# Mutating a nanobody against a UspA domain-containing protein

Target, a bacterial UspA domain-containing protein: MKMVNSIKPTETTFQRILFCTDFSENADFAFNFAVDAATRHPGSQLYLLHVIPETEAQFWKSYIYEVEGIDAKARHDINERIDQTYRSKLPKDLELKVEFRIGKDYQEILRFTRENQIDLIVMGRQGHNALQEAFFGNVTEKVVRKADSVVLVVPLSYRERLSNS

Starting nanobody (VHH), numbered sequentially along the chain: QVQLQESGGGLVQPGGSLRLSCAASGRIAYIRSMSWFRQAPGKEREFVAVARLPFRLAFYADSVQGRFTVSRDDAKNTVYLQMNSLKPEDTAVYYCAILARYYDGDDYVYWGQGTQVTVSA

All structures and outcomes here are computed predictions of the binding interface, not measurements.

## 1. Binder position 99

Does mutating leucine 99 to valine, in CDR3, reduce the binder's predicted hold on the target?

Result: No, the predicted hold becomes firmer, and this becomes the working design. Leu99 rests against target Thr55 and Glu56, while the shorter, branched valine meets target Glu56 and Phe59, perhaps fitting that helix more snugly. Elsewhere, binder Phe47 gains target Ile70, while binder Pro54 and Phe55 stop packing against target Arg81 and Asp77, respectively.

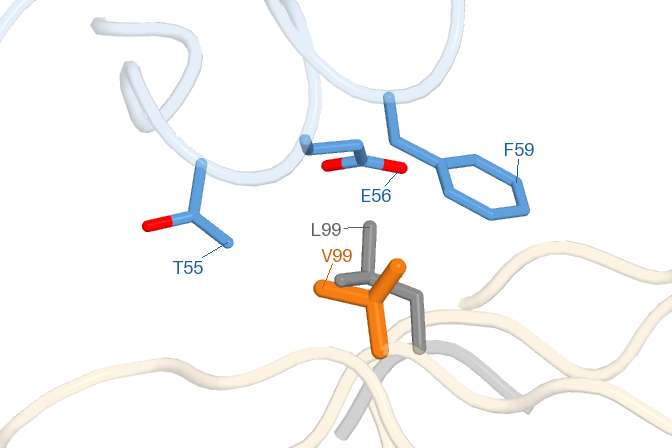
Leucine 99 to valine beside target Thr55, Glu56 and Phe59, with the old side chain gray, the new one orange and the target's residues blue. Here and below, any dashes link polar atoms that lie close in one sampled model; only those that persist from model to model count as bonds in the text.

## 2. Binder position 32

Is predicted binding diminished when arginine 32, in CDR1, is changed to lysine?

Result: Yes, greatly, and the working design stays. Arg32 lies against target Pro53, but with lysine the binder cannot be placed reliably. Positive charge alone is evidently not enough; arginine's broad, flat end may suit this surface better.

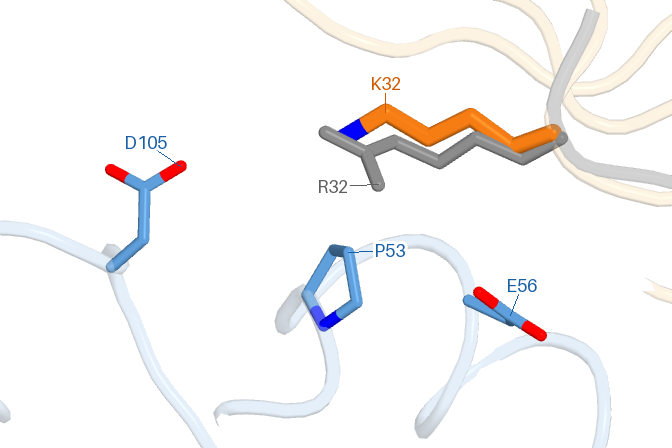
Arginine 32 to lysine, with target Pro53, Glu56 and Asp105.

## 3. Binder position 101

Gain, loss or no change from arginine 101 to isoleucine, in CDR3?

Result: A loss in predicted binding, so the mutation is dropped. Arg101 forms a salt bridge with target Asp105, whereas isoleucine settles against target Pro53. New polar contacts from binder Arg32 and Asp107 apparently do not make up for the missing charge pair.

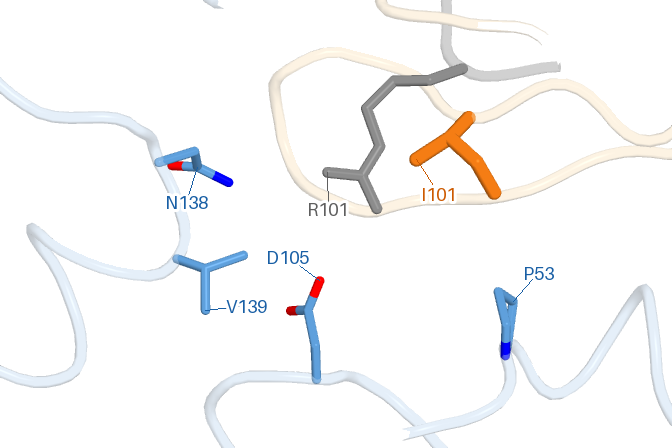
Arginine 101 to isoleucine, with target Pro53, Asp105, Asn138 and Val139.

## 4. Binder position 106

Rank aspartate 106 to tyrosine, in CDR3, against the working design: which is predicted to bind more strongly?

Result: The working design, which is retained. Asp106 pairs with target Lys104 in a salt bridge, while the neutral tyrosine finds no lasting partner. This target loop seems to reward complementary charge more than bulk.

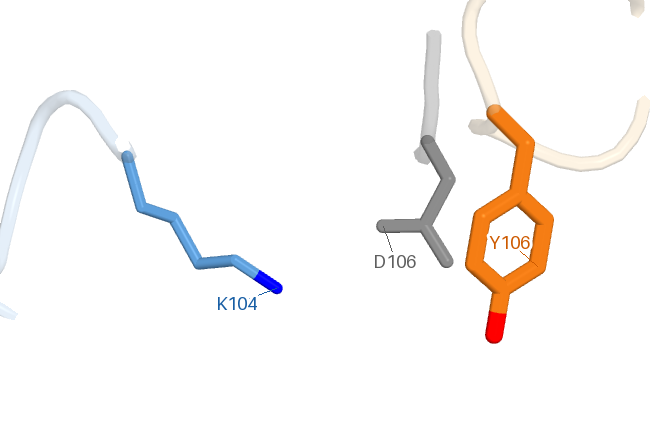
Aspartate 106 to tyrosine, with target Lys104.

## 5. Binder position 53

In the model, does leucine 53 to glycine, in CDR2, tighten or loosen the complex?

Result: It loosens the modelled complex and is not kept. Leu53 only grazes target His128, and glycine has no consistent contact. Binder Pro54 also loses target Phe23, and binder Phe47 loses target Ile70. Glycine may make CDR2 too flexible to hold neighboring residues in place.

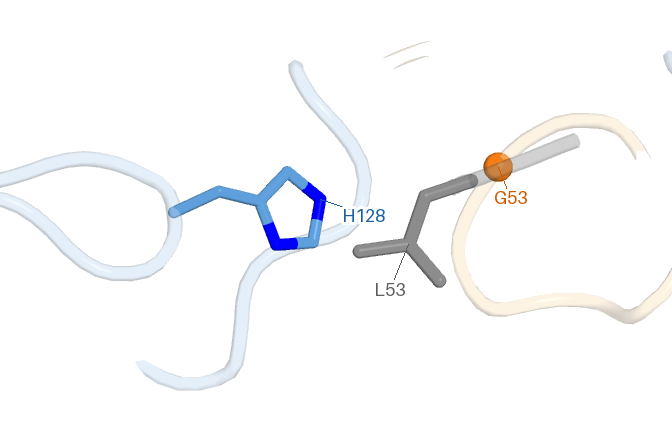
Leucine 53 to glycine, with target His128.

## 6. Binder positions 56 and 97

Do arginine 56 to tyrosine, in CDR2, and alanine 97 to leucine, in CDR3, together reduce the predicted hold?

Result: Yes, sharply, and neither is kept. Binder Arg56 brushes target Arg81, and Ala97 sits against target Phe59. The double mutant has no dependable docked position. Leucine might crowd the target's ring, but the two mutations' effects cannot be separated.

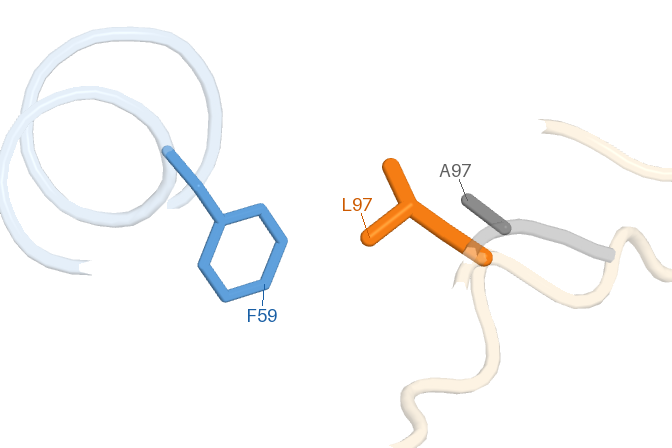
Alanine 97 to leucine, with target Phe59.

## 7. Binder position 53

Is predicted binding diminished in the leucine 53 to arginine variant?

Result: No, it is enhanced, and this becomes the working design. Leucine's faint contact with target His128 gives way to an arginine with no stable target partner, so the contacts do not explain the gain. One possibility is that arginine suits an exposed position while restraining the backbone more than glycine does.

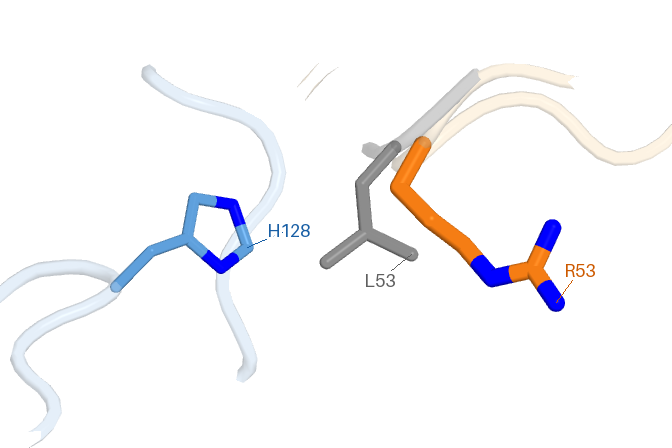
Leucine 53 to arginine, with target His128.

## 8. Binder position 55

Gain, loss or no change from phenylalanine 55 to leucine, in CDR2?

Result: A predicted loss, so phenylalanine stays. Its ring reaches target Phe23, Ile78 and Arg81. Leucine keeps the two hydrophobic partners but misses the arginine. An aromatic face can lie along an arginine side chain, which may be why a smaller hydrophobic group falls short.

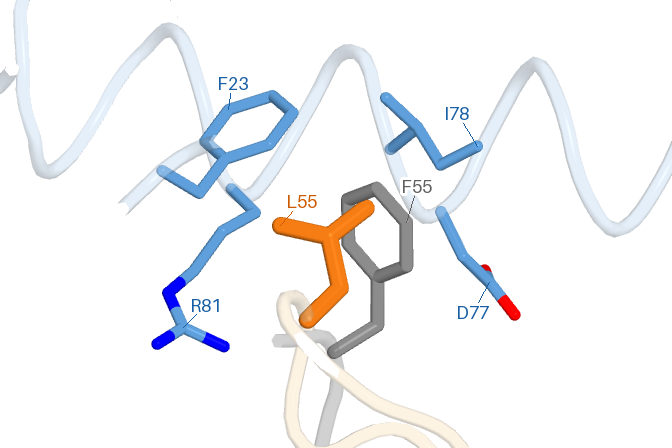
Phenylalanine 55 to leucine, with target Phe23, Asp77, Ile78 and Arg81.

## 9. Binder positions 55 and 59

Which is predicted to bind more strongly: the working design, or a CDR2 variant with phenylalanine 55 to glutamine and phenylalanine 59 to leucine?

Result: The working design, by a wide margin, so it stays. Polar Gln55 gives up target Phe23 and Ile78 and only skims target Arg81. Binder Phe59 spans target Trp60, Lys73 and Ala74, of which leucine keeps just Lys73. Binder Tyr103 also leaves target Leu131, although binder Arg53 gains a hydrogen bond to target His128. Reduced hydrophobic packing is a likely cause, but each mutation's share is unknown.

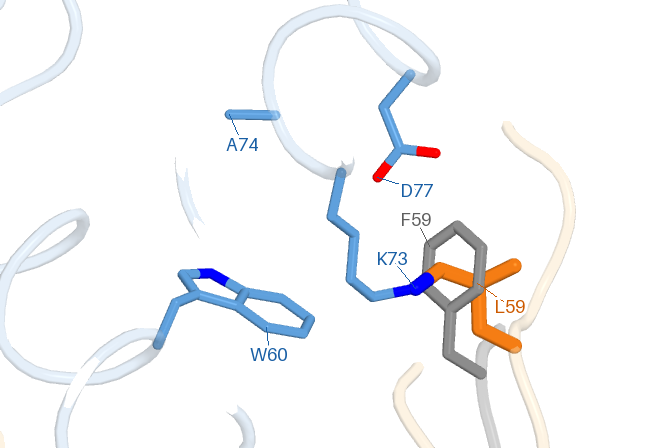
Phenylalanine 59 to leucine, with target Trp60, Lys73, Ala74 and Asp77.

## 10. Binder position 33

In the model, does serine 33 to arginine, in CDR1, tighten or loosen the complex?

Result: It loosens the modelled complex severely and is discarded. Ser33 lightly touches target Glu56 and Trp60. Arginine could in principle pair with that glutamate, yet no credible binding arrangement emerges. The space is probably too tight for so long a side chain.

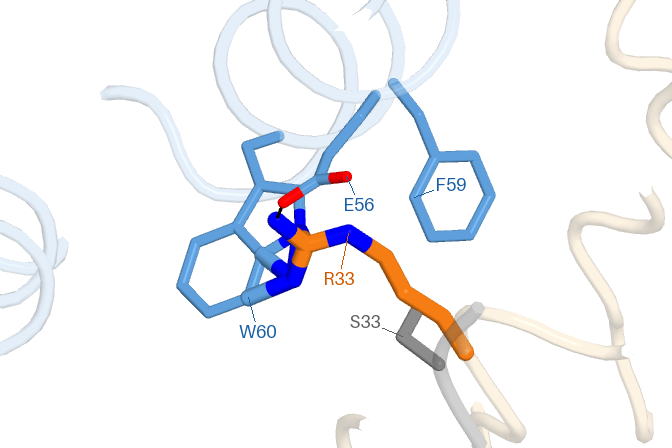
Serine 33 to arginine, with target Glu56, Phe59 and Trp60.

## 11. Binder position 107

Does aspartate 107 to serine, in CDR3, reduce the predicted hold?

Result: Yes, the predicted hold is reduced, and aspartate stays. Asp107 nestles against target Pro53 and Thr55, with a backbone hydrogen bond to the latter. Serine preserves the bond but loses the packing. That loss seems to outweigh a new salt bridge from binder Arg32 to target Glu56 and a backbone hydrogen bond between binder Pro54 and target Arg81.

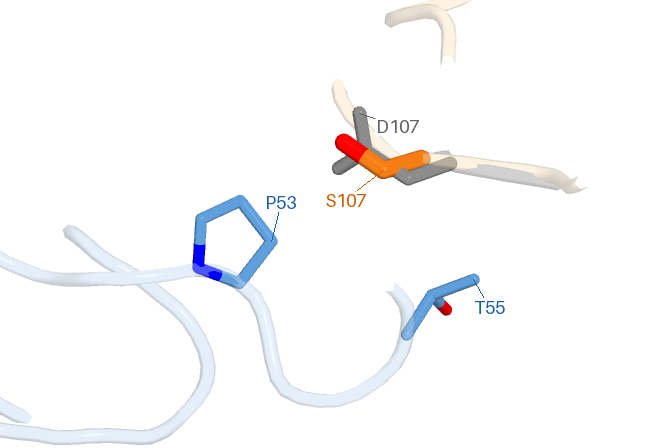
Aspartate 107 to serine, with target Pro53 and Thr55.

## 12. Binder position 33

Is predicted binding diminished by serine 33 to isoleucine?

Result: No, it is about the same, and the working design keeps serine. Isoleucine replaces light contact with target Glu56 and Trp60 by packing against target Glu56 and Phe59, and binder Arg32 and Pro54 gain polar contacts. However, binder Val50 loses target Trp60, binder Trp111 loses target Phe59, and binder Asp62 nears the like-charged target Glu68. These changes may cancel out.

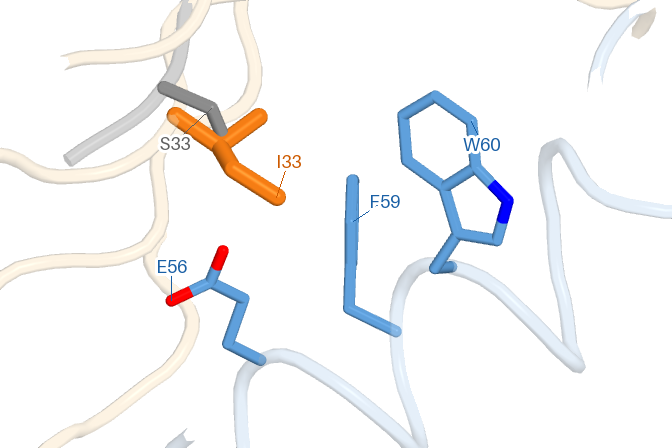
Serine 33 to isoleucine, with target Glu56, Phe59 and Trp60.

## 13. Binder position 32

Gain, loss or no change from arginine 32 to alanine?

Result: A large predicted loss, and the mutation is dropped. In the working design, Arg32 lies across target Pro53 and Glu56. Alanine loses the proline and hardly reaches the glutamate. Together with the lysine variant, this suggests that the site needs a side chain with both reach and breadth.

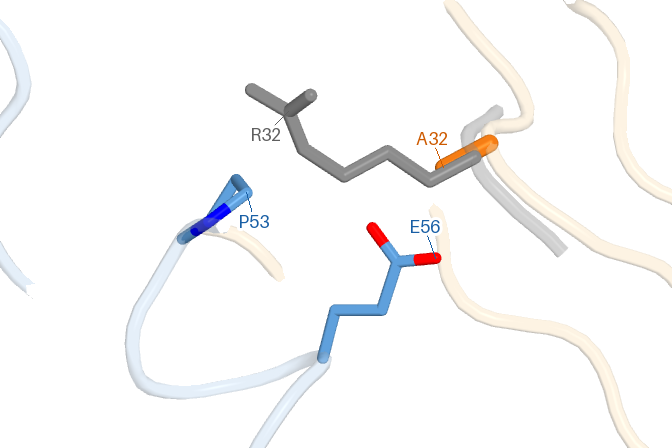
Arginine 32 to alanine, with target Pro53 and Glu56.

## 14. Binder positions 33 and 57

Rank serine 33 to glycine plus leucine 57 to tyrosine against the working design: which is predicted to bind more strongly?

Result: The working design, so neither mutation is kept. Glycine gives up serine's light contacts with target Glu56 and Trp60. In CDR2, Leu57 meets target Asp77, and tyrosine adds target Lys73 and Ala74. Binder Phe59 loses those same two partners, so tyrosine may simply displace its neighbor. Binder Phe47 also loses target Val67. Either mutation could be responsible for the decline.

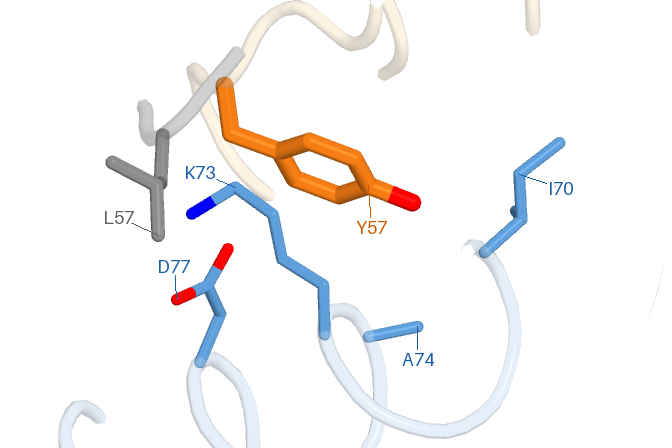
Leucine 57 to tyrosine, with target Ile70, Lys73, Ala74 and Asp77.

## 15. Binder positions 55 and 106

In the model, do phenylalanine 55 to proline and aspartate 106 to methionine tighten or loosen the complex?

Result: They loosen the modelled complex greatly, and both are discarded. The pair removes the ring that covers target Phe23, Ile78 and Arg81, along with the charge that pairs with target Lys104. The binder's placement becomes uncertain. Both positions suffered from earlier single mutations, so both may contribute.

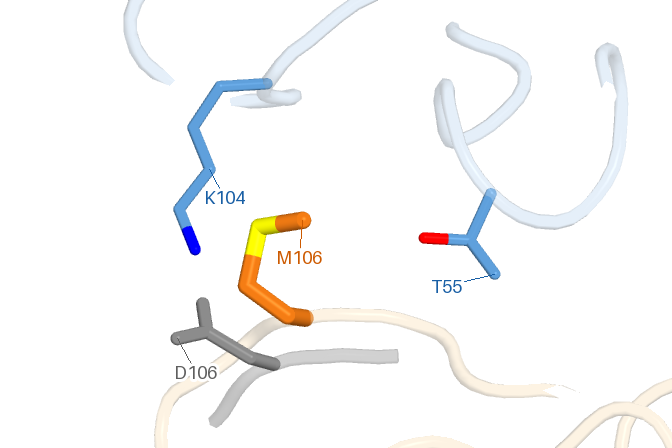
Aspartate 106 to methionine, with the variant laid onto the earlier design's pose beside target Thr55 and Lys104.

## 16. Binder positions 32 and 35

Do arginine 32 to tyrosine and serine 35 to glycine, both in CDR1, reduce the predicted hold?

Result: No, the predicted hold becomes firmer, and both enter the working design. Tyrosine keeps arginine's contact with target Pro53, though not Glu56; aromatic rings often stack well on proline. Ser35 grazes target Phe59 and Ile64, whereas glycine just touches target Trp60. Binder Ser33 now hydrogen-bonds to target Glu56 and Trp60 and packs against the latter, while binder Phe47, Phe55 and Asp107 lose target Val67, Phe23 and Pro53, respectively. Glycine may make room for the tryptophan, but the credit belongs to the pair.

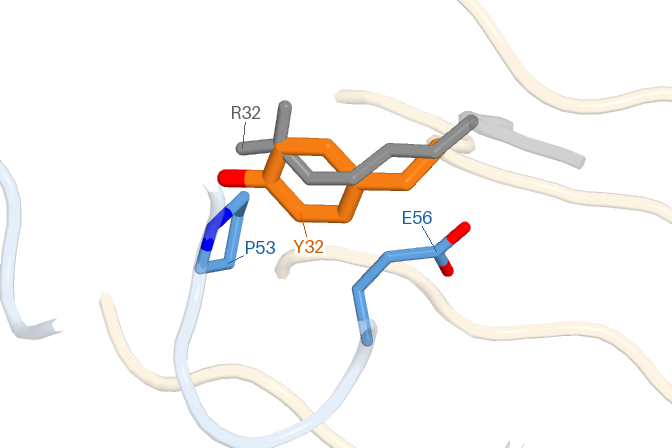
Arginine 32 to tyrosine, with target Pro53 and Glu56.

## 17. Binder position 54

Is predicted binding diminished in the proline 54 to phenylalanine variant?

Result: Yes, greatly, so proline stays. In CDR2, Pro54 tucks against target Phe23, His50 and Ile78, with a backbone hydrogen bond to target Arg81. Phenylalanine keeps only Phe23 and adds target His128. Binder Arg56 also loses its contacts with target Asp77 and Arg81. Proline's compact, rigid ring probably both fits the site and shapes the loop.

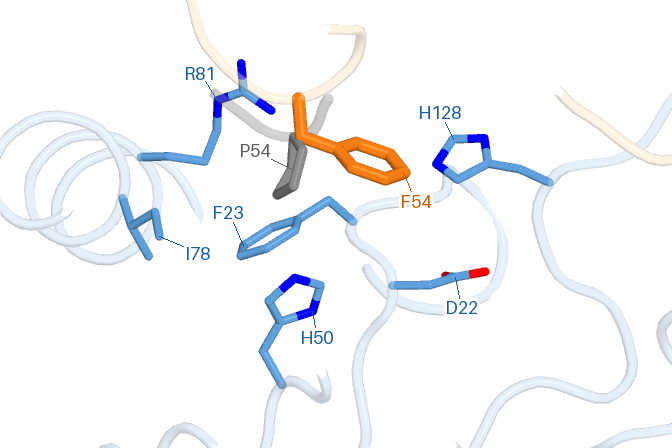
Proline 54 to phenylalanine, with target Asp22, Phe23, His50, Ile78, Arg81 and His128.

## 18. Binder positions 33 and 103

Gain, loss or no change from serine 33 to asparagine with tyrosine 103 to aspartate?

Result: A predicted loss, and neither is kept. Asparagine preserves serine's hydrogen bonds to target Glu56 and Trp60, but packs against the glutamate instead of the tryptophan. In CDR3, Tyr103 rests on target Leu131, which the short, charged aspartate scarcely reaches. Binder Phe55 and Phe59 gain contacts, but binder Phe37 and Phe47 lose target Trp60, and binder Pro54 loses target His50. Poorer packing at either mutated site could explain the outcome.

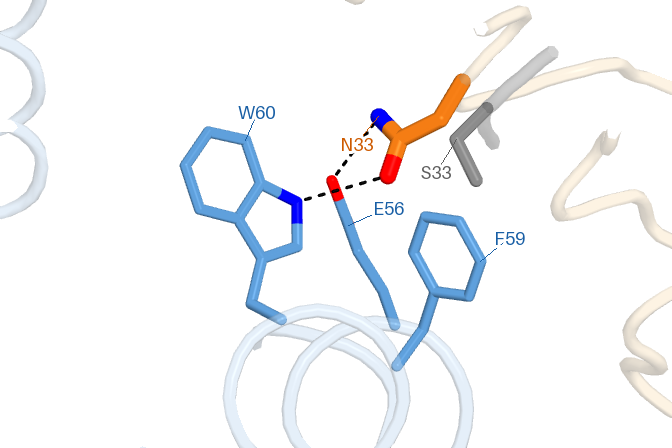
Serine 33 to asparagine, with target Glu56, Phe59 and Trp60.

## What this target wants from a binder

The best design overall is design 16, which combines leucine 99 to valine, leucine 53 to arginine, arginine 32 to tyrosine and serine 35 to glycine. Its interface is modelled with confidence, and its predicted binding is far better than the starting nanobody's.

Its sequence: QVQLQESGGGLVQPGGSLRLSCAASGRIAYIYSMGWFRQAPGKEREFVAVARRPFRLAFYADSVQGRFTVSRDDAKNTVYLQMNSLKPEDTAVYYCAIVARYYDGDDYVYWGQGTQVTVSA

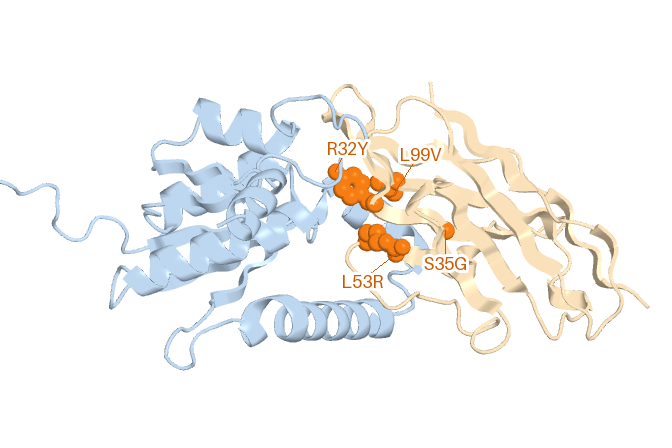
The whole final complex, with the target pale blue, the binder pale orange and the side chains that differ from the start as orange spheres.

The predictions favor a hydrophobic surface over target Phe59, Trp60, Tyr63 and Ile64, supplied by binder Phe37, Phe47, Val50, Ala97, Val99, Val109 and Trp111. Beside it, binder Ser33 hydrogen-bonds to target Glu56 and Trp60, and binder Arg52 forms a salt bridge with Glu56. Target Pro53 appears to prefer a broad, flat side chain at binder position 32, with tyrosine accompanied by Gly35 doing best.

In CDR2, the predictions favor rigid Pro54 against target Phe23, His50 and Ile78, aromatic rings at binder positions 55 and 59 along the helix bearing target Ala74, and arginine at 53. In CDR3, they favor complementary charges, with binder Arg101 facing target Asp105 and binder Asp106 facing target Lys104. Binder Asp107 against target Thr55 and Tyr103 against target Leu131 also appear worth keeping.

They disfavor lysine or alanine at binder position 32, arginine at 33, glycine at 53, a bulky ring at 54, smaller side chains at 55 or 107, and breaking either CDR3 salt bridge.